The starting design is a 116-residue nanobody modelled against a BON domain-containing protein from Methylobacter sp.

Target: QKIDQVKDQAEKEIEAAKESVTDKTQTAGEYVDDSVITTQVKAAILNDPLLNASHIEVTTVKGVVTLSGTADSEQSISRAVEVVGSQKHVKAVENNLVVNVLPDKI

Starting nanobody: EVKLVESGGGLVQPGGSLRLSCAASGSTLIPIDMGWYRQTPGKQRDLVADITIGGDTNYGDSVKGRFTISRDNTKNTVYLQMNSLKPEDTAVYYCYGRFEGEPPYWGQGTQVTVSS

Predicted starting complex, target first:
Amino acid sequence: QKIDQVKDQAEKEIEAAKESVTDKTQTAGEYVDDSVITTQVKAAILNDPLLNASHIEVTTVKGVVTLSGTADSEQSISRAVEVVGSQKHVKAVENNLVVNVLPDKI
Amino acid sequence: EVKLVESGGGLVQPGGSLRLSCAASGSTLIPIDMGWYRQTPGKQRDLVADITIGGDTNYGDSVKGRFTISRDNTKNTVYLQMNSLKPEDTAVYYCYGRFEGEPPYWGQGTQVTVSS
């Protein structure tokens, strides 16, 4: 009985919290072509000193940016996701990067 | 369909520490924001912390200096390191993730209890 009241009350309170966080998701309604997003992302990668030598392929579909190819470390992958996900109009990032397990050019 | 799975909750003494984890599964999409809210029965929800995909953090006033949020975008996981825990930190902690322009996704919650 007491446990049921606590669970019911918590569910009501969490529903209110979800509504408050939803205010952060306000959509401006502005559409940006995927090719513009791809250009922005590629420029950001090229200008990043940790990423500019990487072989990162970029594909954008409806604001979702997919990164594929190779990076030299997990840190580089994390940096790439950070840089790309911080670009304007990016809805989400899909990480398909792999760490290059081969030694430098043998 | 994205599914958020929290772990690391439990019972701890005042002054102790816990580390919460929340992994997003069921999708390869990395949310733009991830974070934590907490709630006790009969009270308003409190922002604990959130972190953007770019690493920018935001903390609730009552936890600044004691809690640290981080995320591993390669594992699609957010962490909350909770130090110097107080009885008032006792709550259900809910993980969330958000894609730009969409409502957030919520986990089921994990109980944190700080016994005095």

Residues are numbered sequentially along each chain, not by an antibody scheme. The nanobody sits across a target helix, the loop after it and the strand that follows. In CDR1, Thr28 hydrogen-bonds to target Glu94, Ile30 lies against target Val81 and Val93, and Ile32 meets target Lys91. Ile53 of CDR2 and framework residues Asn73 and Thr74 rest on the helix, while Phe99, Glu100 and Glu102 of CDR3 gather around target Lys91 and Ala92.

All structures and changes in binding described here are predictions, not measurements. Each design makes one substitution in the nanobody and is compared with the parent sequence, the best so far. A substitution is carried forward only if it improves on that parent.

## Leucine at 53

What does Ile53Leu do to a side chain that packs against target Val81, Gly85 and Val93? Computed binding goes down sharply, and the nanobody no longer settles into a reliable pose. Leucine is as large and hydrophobic as isoleucine but branches farther from the backbone, so this patch probably selects for shape.

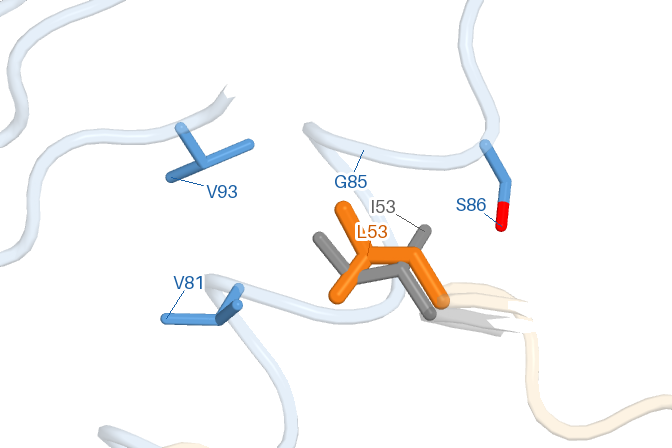
Ile53Leu laid onto the parent's pose near target Val81, Gly85 and Val93, with the old side chain gray, the new one orange and target residues blue. The close-ups each come from a single predicted structure, whose polar contacts are dashed; only those that persist from model to model count as bonds in the text.

## Asparagine at 98

Arg98 in CDR3 only grazes target Thr25, so how does Arg98Asn fare? The design scores below the parent sequence, and its placement becomes uncertain. So faint a contact hardly explains this; arginine may help support the CDR3 loop.

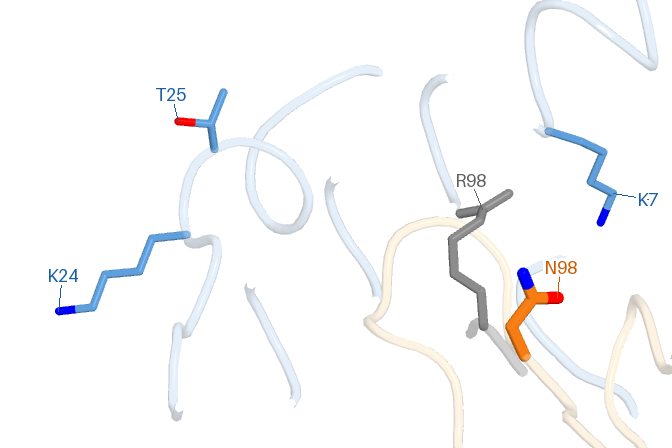
Arg98Asn with target Lys7, Lys24 and Thr25.

## Arginine at 53

Can Ile53Arg take over isoleucine's packing on target Val81, Gly85 and Val93? The calculation strongly disfavors it and finds no dependable pose. A long, charged side chain is likely a poor match for this nonpolar patch, where even leucine's change of shape is costly.

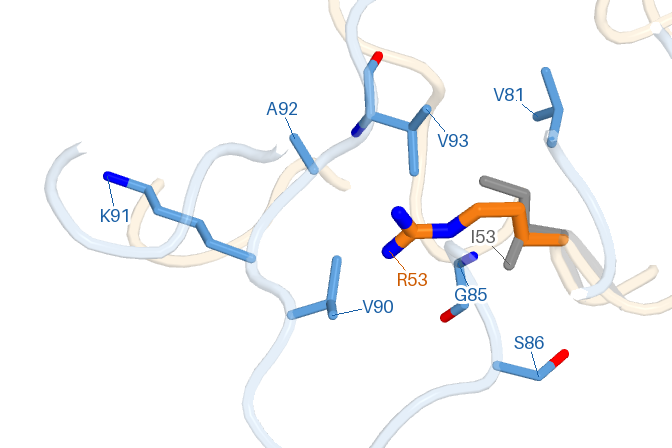
Ile53Arg laid onto the parent's pose near target Val81, Gly85 and Val93.

## Valine at 32

Ile32 leans on target Lys91; what happens when Ile32Val trims it by one carbon? Computed binding goes up, and this design becomes the parent sequence. The pose shifts, Val32 lightly touches target Gly85, Val90, Lys91 and Ala92, and the nanobody's Phe99 now packs on Lys91. The smaller side chain may let its neighbors settle more comfortably against the target.

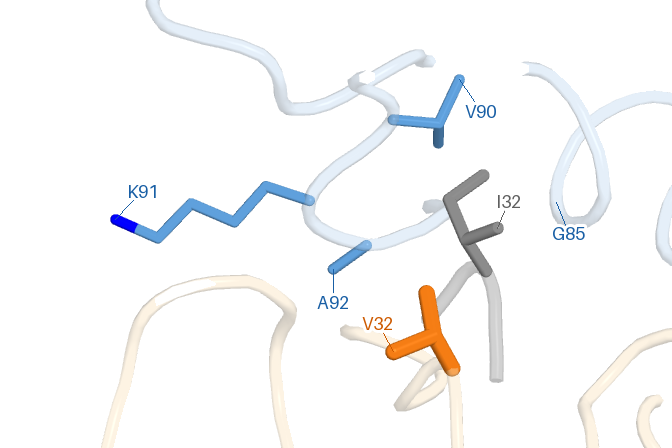
Ile32Val with target Gly85, Val90, Lys91 and Ala92.

## Asparagine at 101

Does Gly101Asn matter, given that this CDR3 glycine has no lasting contact with the target? It does: the calculation disfavors it. Asn101 finds no steady partner either, the pose moves, and the nanobody's Trp106 loses its packing on target Ile14. The contacts at 101 itself offer no explanation.

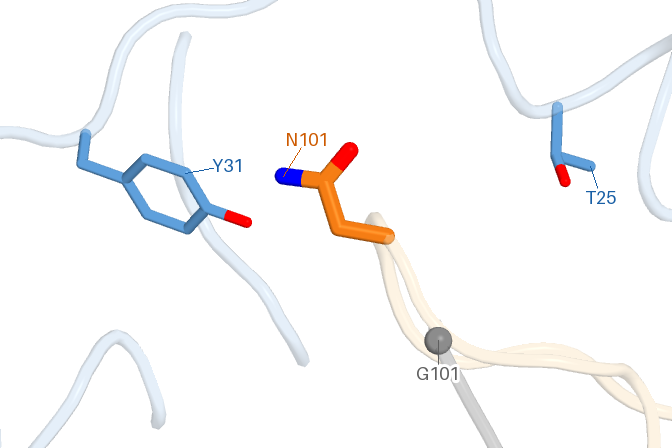
Gly101Asn with target Thr25 and Tyr31.

## Leucine at 54

Gly54 in CDR2 just brushes Glu82 and Ser86 on the target helix, so what follows from Gly54Leu? The design scores far below the parent sequence and has no well-defined pose. There may be no room for a side chain so near the helix, or the CDR2 turn may need a backbone shape that glycine adopts easily.

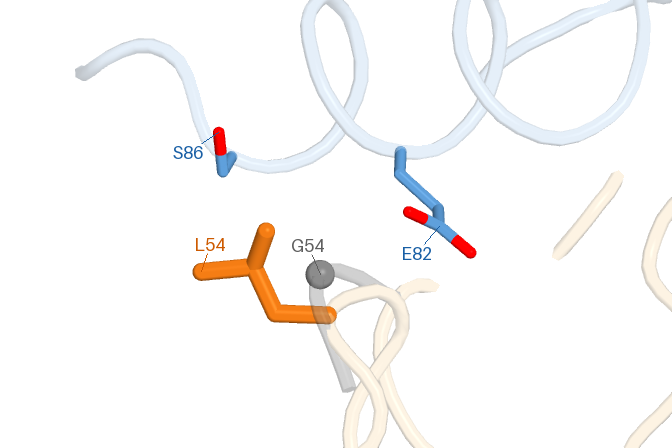
Gly54Leu with target Glu82 and Ser86.

## Arginine at 100

Glu100 packs on target Lys91 and shares a backbone hydrogen bond with it; what does the charge reversal Glu100Arg bring? It is favored by the calculation and joins Val32 in the parent sequence. In a shifted pose, Arg100 keeps both contacts, adds packing on target His89 and Val90, and hydrogen-bonds to the backbone of target Gly85 and Val90. The end of a helix exposes carbonyl oxygens, and arginine's reach and hydrogen-bond donors probably suit them in a way glutamate cannot.

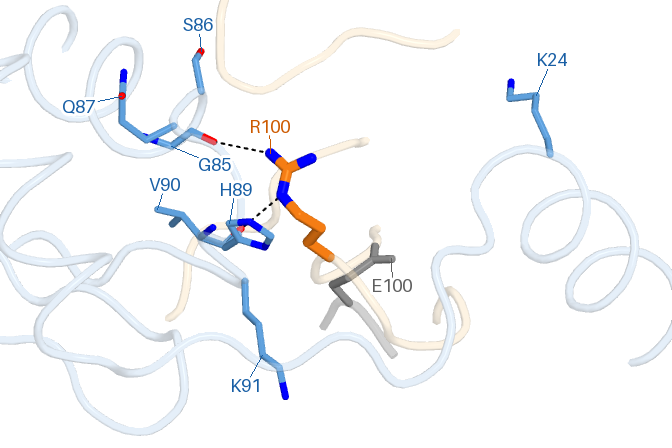
Glu100Arg with target Gly85, His89, Val90 and Lys91.

## Aspartate at 100

How does Arg100Asp compare, replacing an arginine that reaches target Gly85, His89, Val90 and Lys91? Computed binding goes down. Asp100 retains only the packing and backbone bond with Lys91. It is short and cannot donate side-chain hydrogen bonds to carbonyls, which likely outweighs any attraction to the lysine.

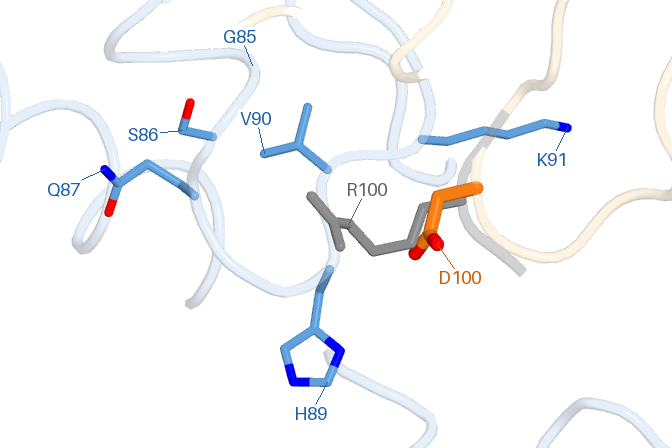
Arg100Asp with target Gly85, His89, Val90 and Lys91.

## Valine at 30

Ile30 packs on target Val81 and Val93 and pairs with the Val93 backbone; what is the effect of Ile30Val? The design scores below the parent sequence. Val30 keeps the same partners, while elsewhere the nanobody's Thr28 gains a backbone bond to target Asn95 and its Trp106 leaves target Ile14. Valine may fill the space between the two target valines less completely, though the contacts do not settle this.

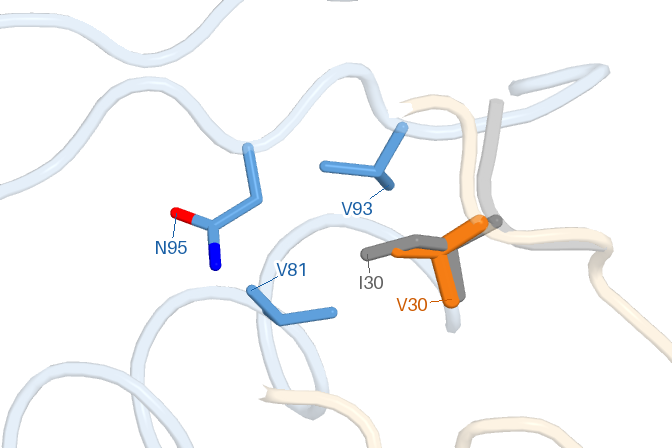
Ile30Val with target Val81, Val93 and Asn95.

## Glutamine at 28

What comes of Thr28Gln, where threonine hydrogen-bonds to target Glu94? Computed binding is essentially unchanged, so Thr28 stays. Gln28 packs on Glu94 without the hydrogen bond, and in the shifted pose the nanobody's Tyr37 meets target Ile14. Either that bond is worth little or the new contacts make up for it.

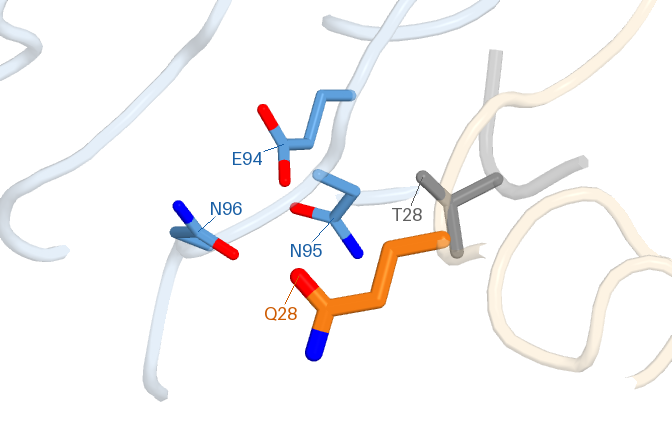
Thr28Gln with target Glu94, Asn95 and Asn96.

## Leucine at 30

With isoleucine resting on target Val81 and Val93, what does the equal-sized Ile30Leu do? The calculation disfavors it. Leu30 keeps both packing partners and the backbone bond to Val93, so the contacts alone do not explain the drop. Taken with the valine result, it suggests that both isoleucine's volume and its branching matter here.

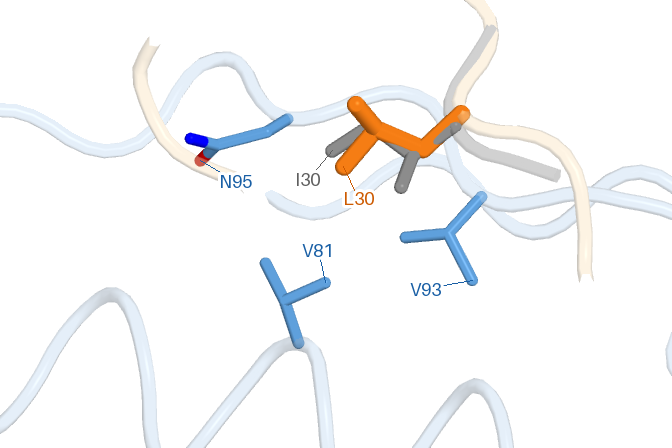
Ile30Leu with target Val81, Val93 and Asn95.

## Proline at 101

How does Gly101Pro play out at a position with no steady hold on the target? Computed binding goes down steeply, and no convincing pose emerges. Proline restricts the backbone and removes its amide hydrogen, which may distort CDR3 between Arg100 and Glu102, both of which engage target Lys91.

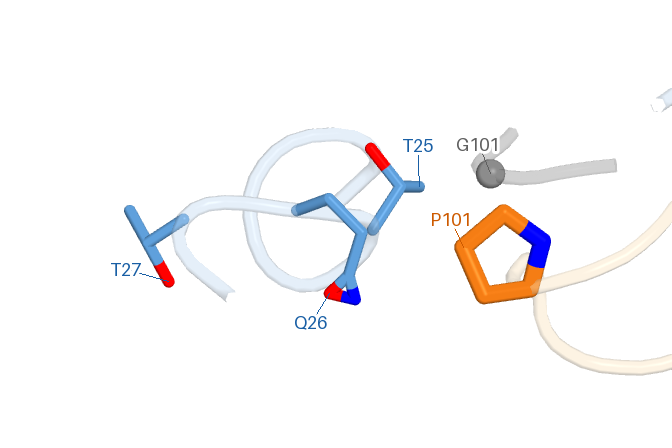
Gly101Pro with target Thr25, Gln26 and Thr27.

## Glycine at 100

Arg100 contacts target Gly85, His89, Val90 and Lys91, so what happens when Arg100Gly removes its side chain? This design scores below the parent sequence. Gly100 holds only the backbone bond to Lys91. As the pose shifts, the nanobody's Asp33 meets target Lys18 and its Tyr37 meets target Ala10 and Glu13, but these gains apparently do not replace arginine's hold on the loop.

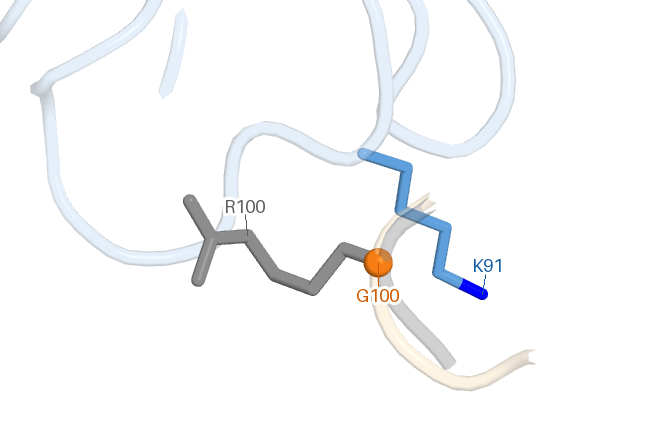
Arg100Gly beside target Lys91, with the parent nanobody laid onto the new pose.

## Tryptophan at 32

Val32 makes light contact with target Gly85, Val90, Lys91 and Ala92; where does Val32Trp lead? It is heavily disfavored by the calculation. Trp32 only skims Gly85 and Lys91, and the shifted nanobody loses the packing of Ile30 on target Val93 and of Arg100 on target His89 and Val90. The bulky ring seems to wedge these neighbors away from the target.

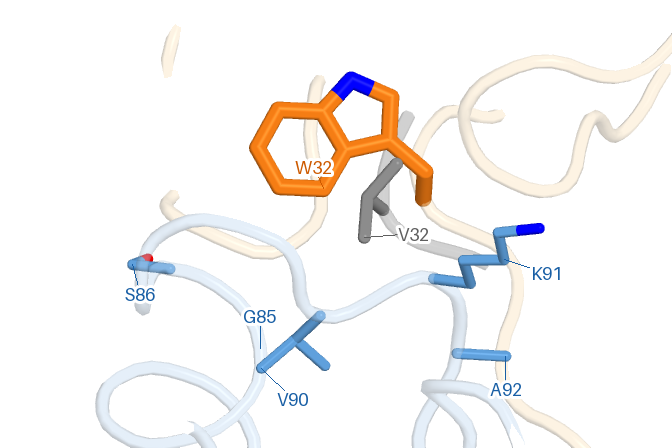
Val32Trp with target Gly85, Val90, Lys91 and Ala92.

## Tyrosine at 101

What does Gly101Tyr change, given that the glycine has no regular target partner? The design scores about level with the parent sequence, which keeps Gly101. Tyr101 packs on target Gly29 and His89 and hydrogen-bonds to His89, yet brings no net gain. These contacts may offset a cost of replacing glycine, a cost that asparagine does nothing to repay and that proline makes greater.

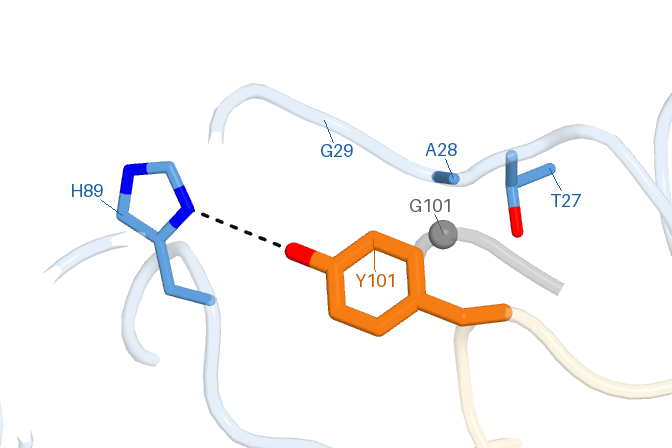
Gly101Tyr with target Thr27, Ala28, Gly29 and His89.

## Tyrosine at 102

Glu102 forms a salt bridge with target Lys91; how does Glu102Tyr do in its place? Computed binding goes down. The pose shifts, and Tyr102 makes only glancing contact with the lysine. Losing the charge pair, with little packing in return, is the likely cause.

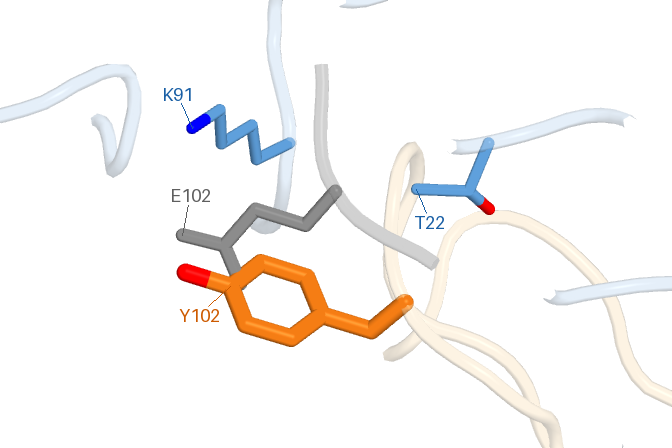
Glu102Tyr with target Thr22 and Lys91.

## Tyrosine at 32

What is the result of Val32Tyr, at the valine that brushes target Gly85, Val90, Lys91 and Ala92? The calculation disfavors it, though less than it does tryptophan. Tyr32 grazes Gly85, Val90 and Lys91, and the nanobody's Ile30 loses its packing on target Val93. The shifted pose gives nanobody Asp33 a salt bridge to target Lys18 and brings nanobody Tyr37 to target Ala10 and Glu13. Even so, an aromatic ring appears too large for this position.

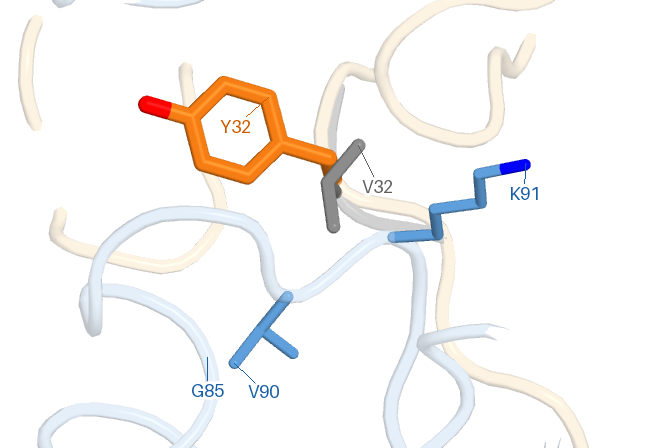
Val32Tyr near target Gly85, Val90 and Lys91, with the parent nanobody laid onto the new pose.

## Arginine at 104

Pro104 in CDR3 packs on target Lys18 and Val21, so what does Pro104Arg do? The design scores above the parent sequence and replaces it. Arg104 has no steady target contact, the pose shifts, and the nanobody's Trp106 loses target Ile14. The contacts do not account for the gain; removing proline may free CDR3 to sit differently.

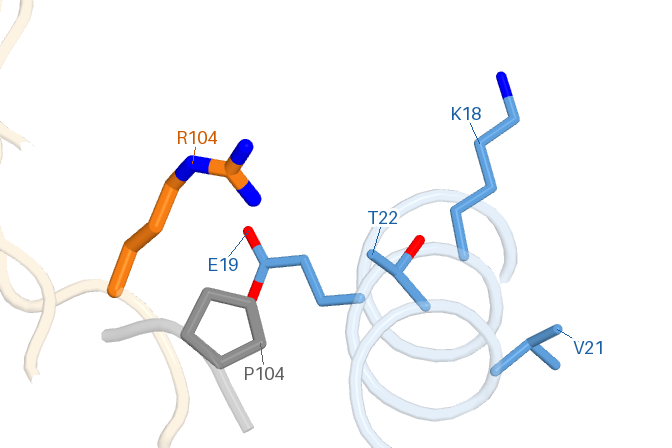
Pro104Arg with target Lys18, Glu19, Val21 and Thr22.

## Serine at 100

Arg100 now hydrogen-bonds to the backbone of target Lys88 and Val90 and packs on His89, Val90 and Lys91; can Arg100Ser stand in for it? Computed binding goes down, so arginine stays. In a shifted pose, Ser100 keeps only the packing and backbone bond with Lys91. Serine can donate a hydrogen bond but is probably too short to reach the loop's carbonyls.

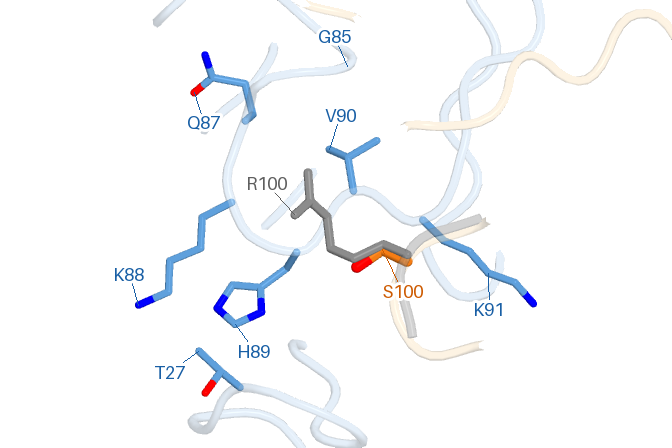
Arg100Ser with target Lys88, His89, Val90 and Lys91.

## The resulting design

The best design overall is Ile32Val + Glu100Arg + Pro104Arg. It scores far above the starting nanobody, and its interface is predicted with confidence.

Final nanobody: EVKLVESGGGLVQPGGSLRLSCAASGSTLIPVDMGWYRQTPGKQRDLVADITIGGDTNYGDSVKGRFTISRDNTKNTVYLQMNSLKPEDTAVYYCYGRFRGEPRYWGQGTQVTVSS

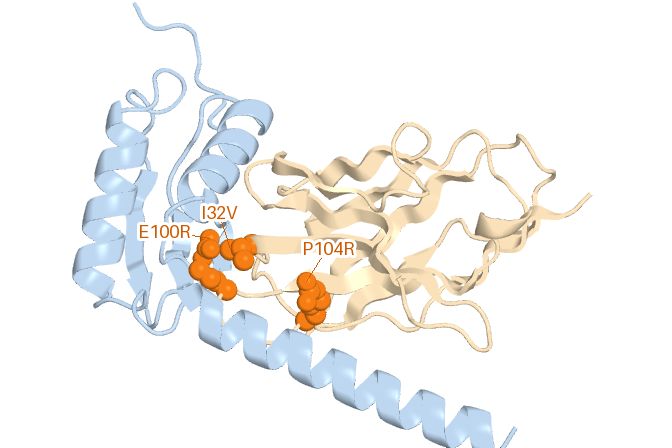
The whole final complex, with the target pale blue, the nanobody pale orange and the side chains that differ from the start as orange spheres.

## What this target wants

The predictions favor closely fitted hydrophobic side chains on the patch formed by target Val81, Gly85 and Val93. Isoleucine is preferred at nanobody positions 30 and 53, over even its isomer leucine, and position 30 also pairs with the target strand's backbone. Nanobody Asn73 and Thr74 on the helix, Leu29 on target Glu94 and Phe99 on target Lys91 and Ala92 extend the interface, but are never varied.

At the target loop from Lys88 to Lys91, the calculation favors a long hydrogen-bond donor. Arginine at nanobody position 100 reaches backbone carbonyls that glutamate, aspartate, glycine and serine all miss. Target Lys91 is best served by keeping its salt bridge to nanobody Glu102.

Elsewhere on the nanobody, the predictions favor a small valine at 32, glycine over leucine at 54, arginine over asparagine at 98 and arginine over proline at 104, the last two for reasons the contacts leave open. Position 28 accepts threonine or glutamine, and 101 accepts glycine or tyrosine. They argue most strongly against leucine or arginine at 53, leucine at 54, tryptophan at 32 and proline at 101. Extra contacts with the target's N-terminal stretch, around Ala10 to Lys18, bring no net predicted gain in the designs that acquire them.